Researcher: How can a minibinder grip a site that combines a helix of small and charged residues with a strand offering backbone hydrogen bonds? The target is GpW protein from Alphaproteobacteria.

Target sequence: MAYSASDLEGFRDALLKARFNGLRTVEYDGQSVTYKSDAELERALGDVERRLAKAQGTGPTRQVRVSTSKGL

Starting binder: GPPAWLLSAYAEPLPGTGILRAVLVLYRPGEPASSPRAIRVILDVRSAREAELVIRLFESILRDEPPERLSPEARRSFEEAIRRLRAFRAANQ

Predicted starting complex, target first:
Amino acid sequence: MAYSASDLEGFRDALLKARFNGLRTVEYDGQSVTYKSDAELERALGDVERRLAKAQGTGPTRQVRVSTSKGL
Amino acid sequence: GPPAWLLSAYAEPLPGTGILRAVLVLYRPGEPASSPRAIRVILDVRSAREAELVIRLFESILRDEPPERLSPEARRSFEEAIRRLRAFRAANQ
């Protein structure tokens, strides 16, 4: 099941807040994930941020640097 | 635009365990905070130090979050959770 950008923003906010105090469990839609280490939590946060960037980058209002891989 | 996620909180003892379960709830406008579609951040507190960390988190939310993310009822829920966390901290020092 694909998550919307809004869902991912909620997950990111939750993970950032969990990071501050060493939180262990996040529940959503009857499912739960327990983070046993800071490394696990940071990996999950990075994944959410990458998925957010992908979801937002496909929108018509997203701007991309034209000079990146285009024959500079 | 209006926020996609609102904030609420509660804290309740887990009977027979010595744990105070503090929960930060992210929920959708137009849905109750009890909805299964809410995101729950479960912060099981076992010591005065852990209670202090959650108190600081909840206080920072009340101080720093945009007011449109927190209804008057939600603000009261954070305040009540903080009172319970403070009581737990005092009992476990």

Modeller: All structures and binding effects here are computed rather than measured. The binder's third strand pairs with the target's strand, while its sheet, helix and loops meet the target's helix and following loop. Each design makes swaps in the template, meaning the best binder so far.

Researcher: Is R37->M + R40->I an upgrade?

Modeller: No, a large predicted downgrade. Binder loop residue R37 only grazes target Y28, while R40, on the third strand, shares a backbone hydrogen bond with target E27. The variant has no reliable bound structure. Isoleucine could keep that backbone bond, so these contacts leave the loss unexplained.

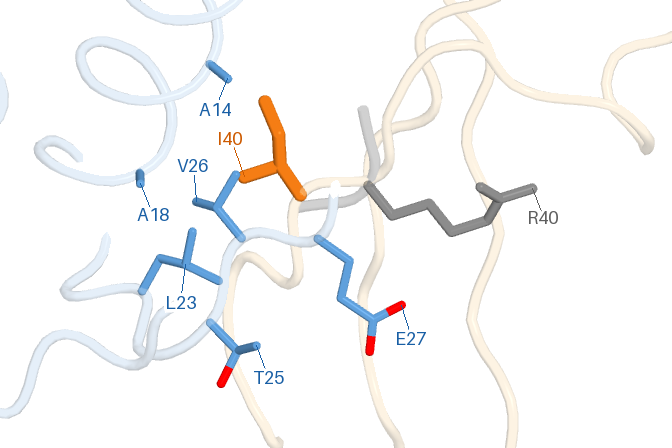
R40->I overlaid on the template's pose near target T25, V26 and E27, with the old side chain gray, the new orange and target residues blue. Throughout, dashed lines are the polar contacts of just the one model drawn; the description keeps to bonds found in a majority of the models.

Researcher: Does binding get worse or better with V41->Y?

Modeller: Much worse, by prediction. Binder V41, on the third strand, rests against target A14 and A18. The variant cannot be placed with confidence, plausibly because tyrosine's ring is too large to fit against the target's helix.

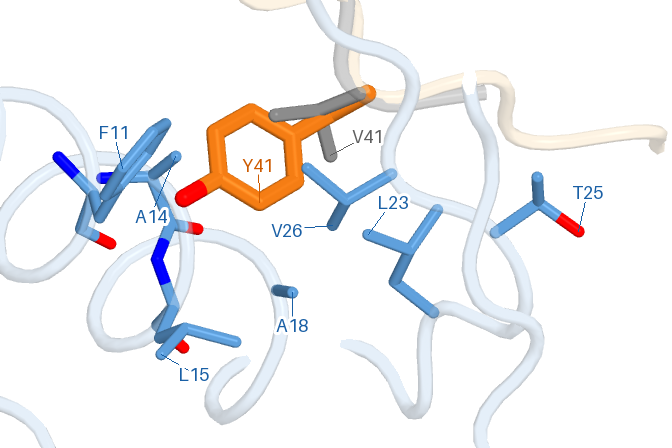
V41->Y overlaid on the template's pose near target A14, A18 and L23.

Researcher: Is R28->P + R69->G a stronger binder than the template?

Modeller: No, it is modelled as far weaker, with no dependable pose. Both arginines sit in binder loops: R28 hydrogen-bonds to target S6 and forms a salt bridge with target D7, while R69 pairs with target D13. Removing both partners for those acids may be responsible, though proline and glycine also alter loop flexibility.

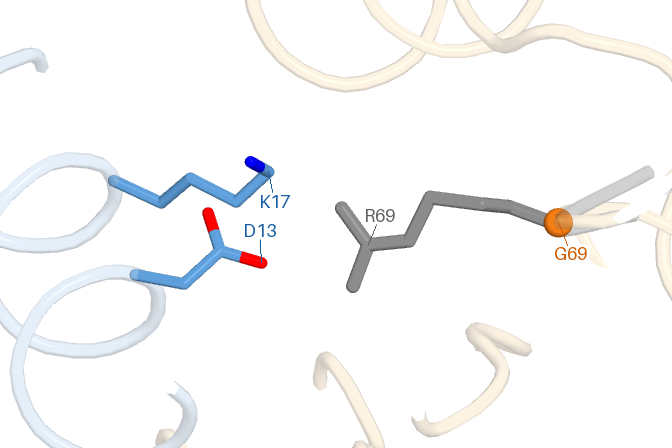
R69->G overlaid on the template's pose beside target D13 and K17.

Researcher: Is complex formation favoured or disfavoured by L24->N?

Modeller: Strongly disfavoured in the prediction. Binder L24, on the second strand, lies against target K17, whose charged tip sits on a hydrocarbon stem. Polar asparagine probably covers that stem poorly, though its own contacts are uncertain.

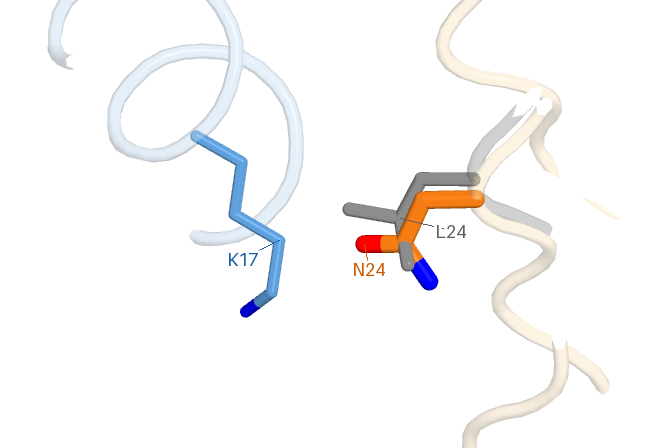
L24->N beside target K17.

Researcher: Does L26->I give better affinity than the template has?

Modeller: No, much poorer predicted affinity, and no trustworthy pose. Binder L26, also on the second strand, fits against target G10, D13 and A14. Isoleucine is similarly hydrophobic but branches nearer the backbone, suggesting that this shallow patch is sensitive to shape.

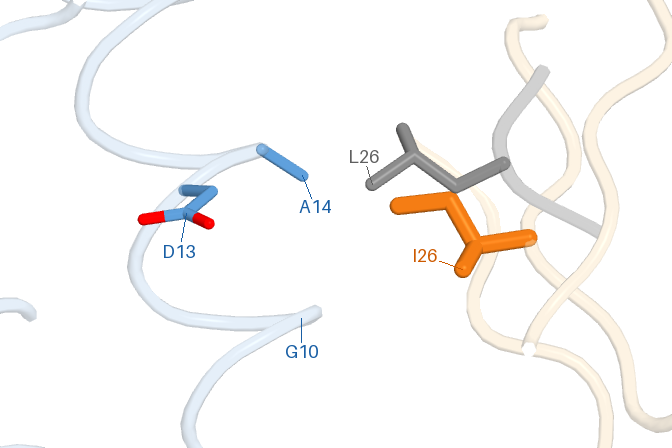
L26->I beside target G10, D13 and A14.

Researcher: Is I39->K + L53->S an upgrade?

Modeller: No, a steep computed downgrade. Binder I39, on the third strand, nestles against target G10, F11 and Y28, while L53, on the binder's helix, meets target N21. The new arrangement is unresolved. Burying lysine's charge could be costly, but serine's smaller surface may contribute.

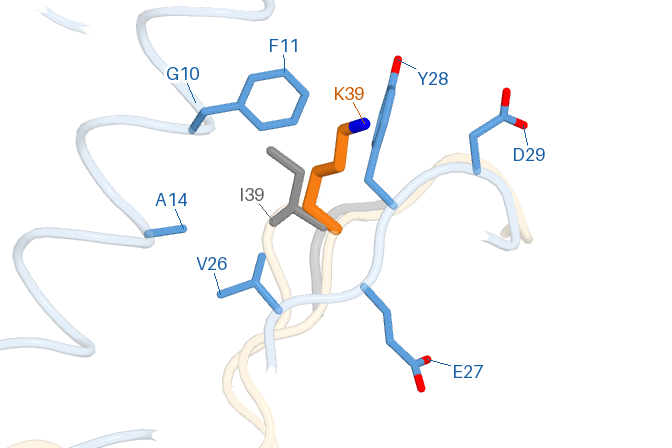
I39->K overlaid on the template's pose near target G10, F11 and Y28.

Researcher: Does V45->F make binding worse or better?

Modeller: Better, according to the prediction. Neither side chain at this third-strand position touches the target consistently, but binder L43 gains contact with target R24. The benefit may therefore be indirect, through a shift in the strand. F45 joins the template.

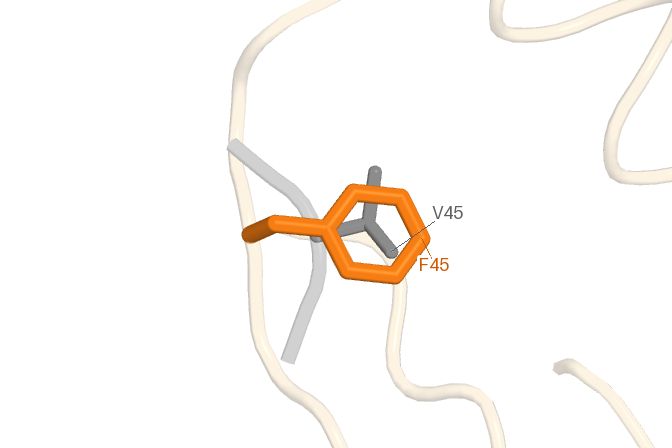
V45->F, with no target residue close enough to be drawn.

Researcher: Is I39->K + L57->V a stronger binder than that template?

Modeller: No, it is expected to be far weaker, and its placement is uncertain. Lysine again replaces the isoleucine against target G10, F11 and Y28, while valine shortens a binder helix residue touching target F20. Two losses cast suspicion on lysine, although neither isolates it.

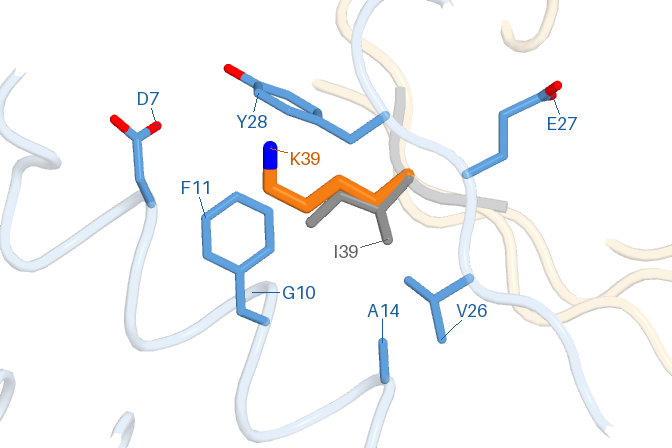
I39->K overlaid on the template's pose near target F11, V26 and Y28.

Researcher: Does L7->Q + R28->L favour or disfavour the complex?

Modeller: The modelled complex is heavily disfavoured, with no clear geometry. Binder L7, on the first strand, only brushes target D13 and K17. Leucine cannot replace binder R28's polar bonds to target S6 and D7, making that swap the likelier cause, though unproven.

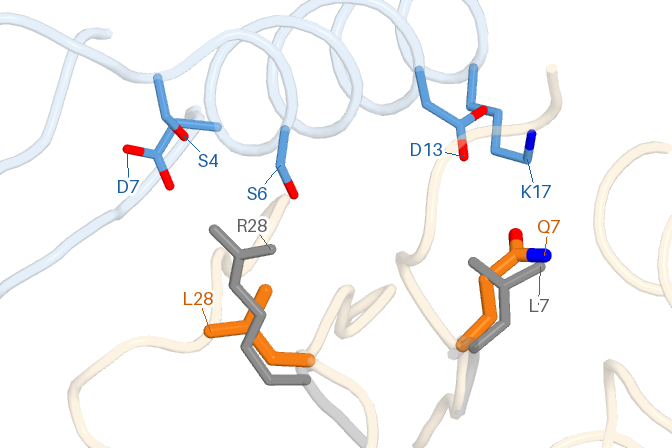
L7->Q + R28->L overlaid on the template's pose near target S6, D7, D13 and K17.

Researcher: Does E65->L give better affinity?

Modeller: No, far poorer computed affinity. Binder loop residue E65 forms a salt bridge with target K17, and no convincing complex emerges with leucine. That lysine seems to need a negative partner at its tip as well as hydrophobic cover along its stem.

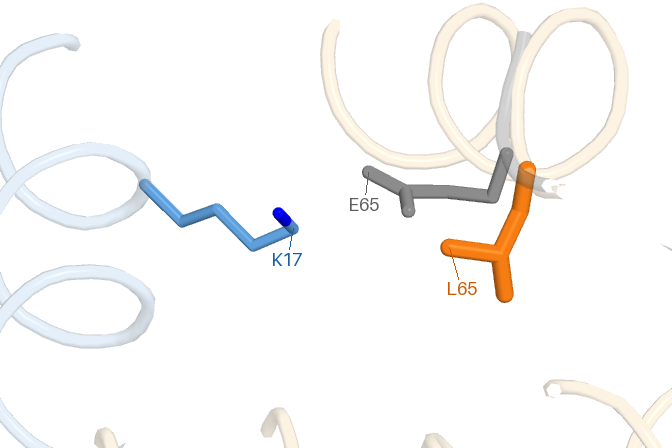
E65->L overlaid on the template's pose beside target K17.

Researcher: Is P13->A + V41->A an upgrade?

Modeller: Yes, a predicted upgrade. Binder position 41 trades contact with target A14 and A18 for target L23, and binder I42 gains a backbone hydrogen bond with target R24. Binder L7 settles against target K17, while binder L43 shifts from target R24 to G22.

A smaller residue at 41 may let the strands pair further. Binder position 13, on the first strand, has no steady target contact either way, but removing proline could help the sheet, so neither swap takes sole credit. Both enter the template.

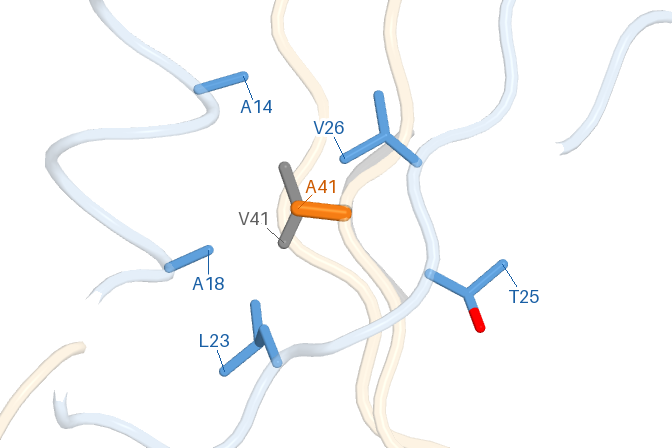
V41->A near target A14, A18 and L23.

Researcher: Is binding worse or better with L24->A + L26->I?

Modeller: Far worse, the prediction suggests, with no reliable pose. Alanine trims the binder's cover over target K17, while isoleucine reshapes the surface facing target G10, D13 and A14. L26->I is already damaging alone, so alanine's share is unknown.

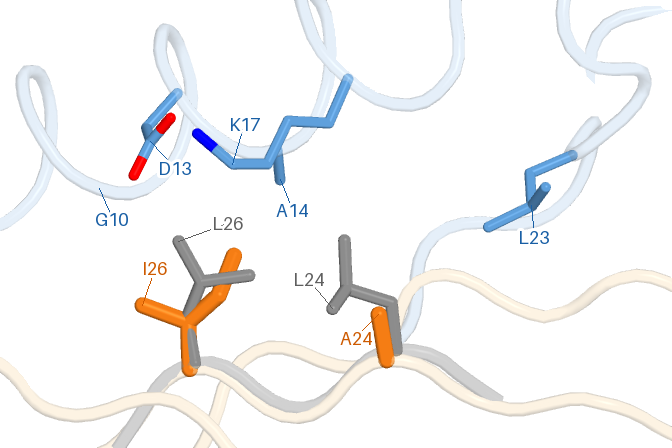
L24->A + L26->I overlaid on the template's pose near target G10, D13, A14 and K17.

Researcher: Does R40->Q make a stronger binder?

Modeller: No, a much weaker one in the prediction, whose contacts cannot be trusted. In this template, binder R40 both leans on target E27 and bonds to its backbone. Glutamine could keep the backbone bond, so arginine's reach or positive charge may be what matters.

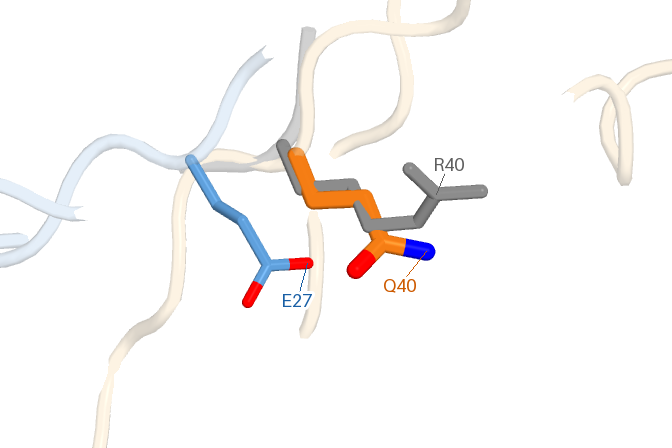
R40->Q overlaid on the template's pose beside target E27.

Researcher: Is complex formation favoured or disfavoured by L43->G?

Modeller: Strongly favoured, as modelled. Binder L43, on the third strand, presses against target G22 and L23, which glycine scarcely reaches. Binder F45 now covers both, although binder L57 loses contact with target L23. Removing leucine plausibly clears room for the ring to meet this target loop. G43 joins the template.

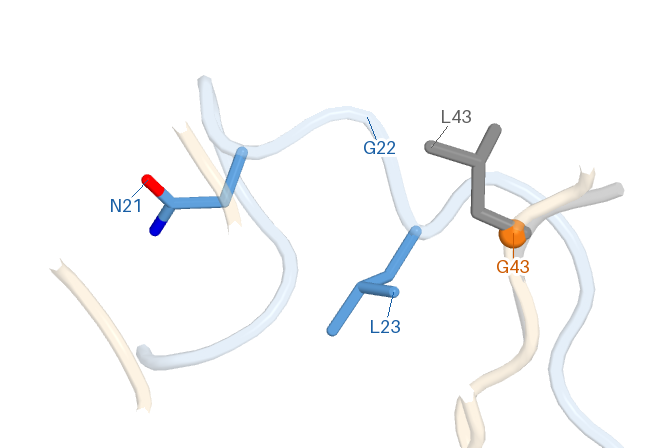
L43->G beside target N21, G22 and L23.

Researcher: Does L7->R + V54->L improve on the template's affinity?

Modeller: No, predicted affinity is poorer. Binder R7 turns a glancing contact into a salt bridge with target D13, but sits near the like charge of target K17. Binder R69 loses those same interactions, so one bridge merely replaces another. On the binder's helix, L54 contacts target L23 more fully than valine does, apparently without compensating.

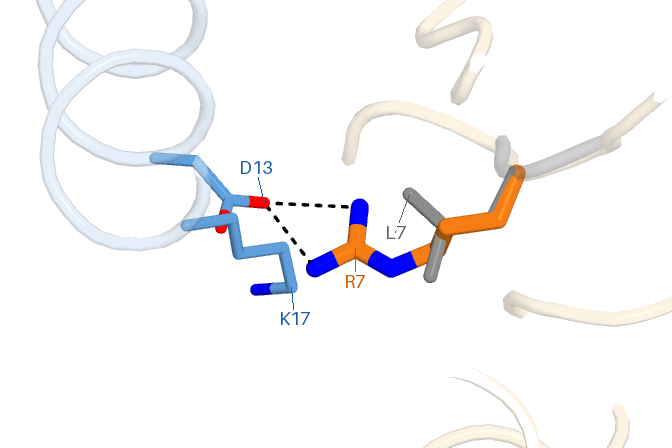
L7->R beside target D13 and K17.

Researcher: Is R28->P + I39->N an upgrade?

Modeller: No, a large modelled downgrade. Proline gives up the bonds to target S6 and D7. Asparagine hydrogen-bonds to target G10's backbone and still touches target Y28, but loses target F11.

Binder W5 and R37 gain interactions with target S6 and D7, respectively. However, binder P36 loses its backbone bond to target D29, binder L26 leaves target G10, and binder F45 leaves target L23. The new polar bonds seem a poor exchange for that fit.

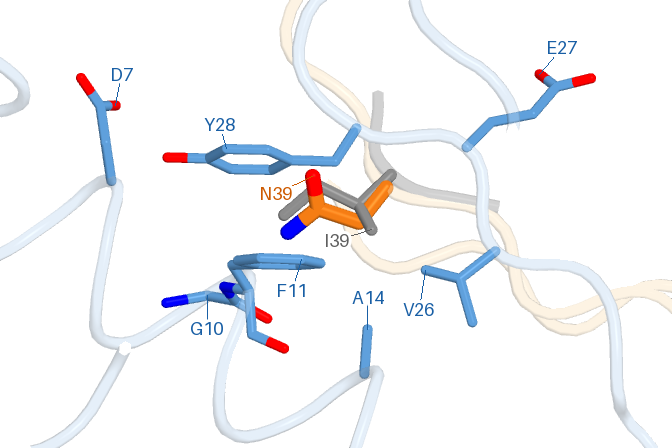
I39->N near target G10, F11 and Y28.

Researcher: Does binding get worse or better with I42->Y + L53->T?

Modeller: Most likely neither, by prediction. On the binder's third strand, Y42 keeps the backbone bonds to target R24 and T25 and still rests on the latter, but loses target E27. Threonine preserves contact with target N21, while binder A41 loses target L23. Intact strand pairing may explain the tolerance. The template stays unchanged.

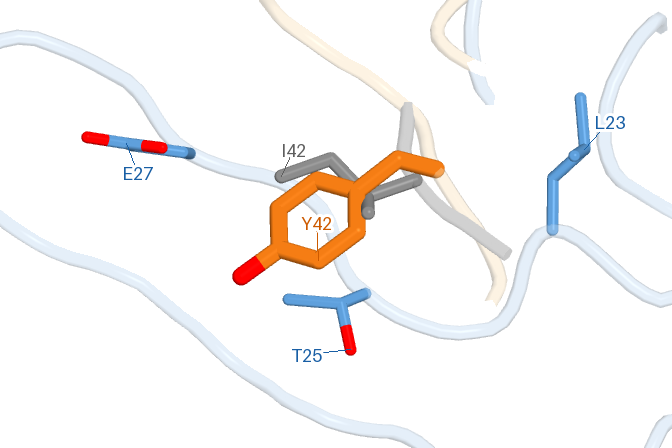
I42->Y near target L23, T25 and E27.

Researcher: Which design ranks best overall?

Modeller: The one carrying P13->A + V41->A + L43->G + V45->F, predicted to bind far better than the start, with a confidently modelled interface.

Its sequence: GPPAWLLSAYAEALPGTGILRAVLVLYRPGEPASSPRAIRAIGDFRSAREAELVIRLFESILRDEPPERLSPEARRSFEEAIRRLRAFRAANQ

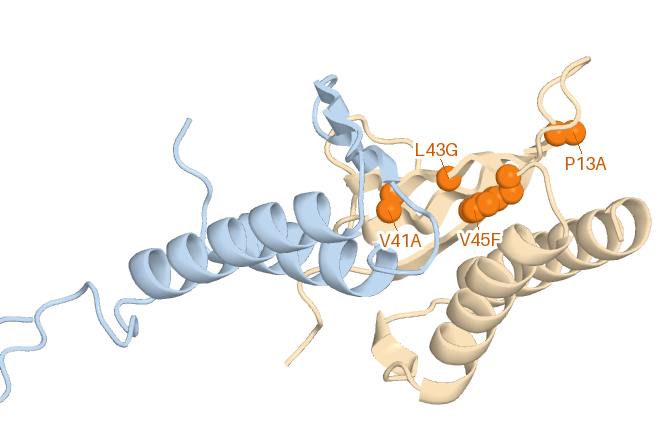
The whole final complex, with the target pale blue, the binder pale orange and side chains differing from the start as orange spheres.

Researcher: What does this target want from a binder?

Modeller: The predictions favour backbone pairing from binder P36, R40 and I42 to target D29, E27, T25 and R24, supported by closely fitted hydrophobic side chains: leucine at binder 26 against the helix, and isoleucine at 39 beside target F11 and Y28. They favour hydrophobic cover for target K17 from binder L24, L57 and I61, with an acid at 65 for its charge. Binder arginines at 28 and 69 complement target D7 and D13, and arginine is also preferred at 40.

Near target G22 and L23, they favour small residues at binder 41 and 43 together with phenylalanine at 45. They argue against a bulky ring at binder 41, isoleucine at 26, asparagine at 24, removing the charged partners and, less certainly, polar or charged side chains at 39.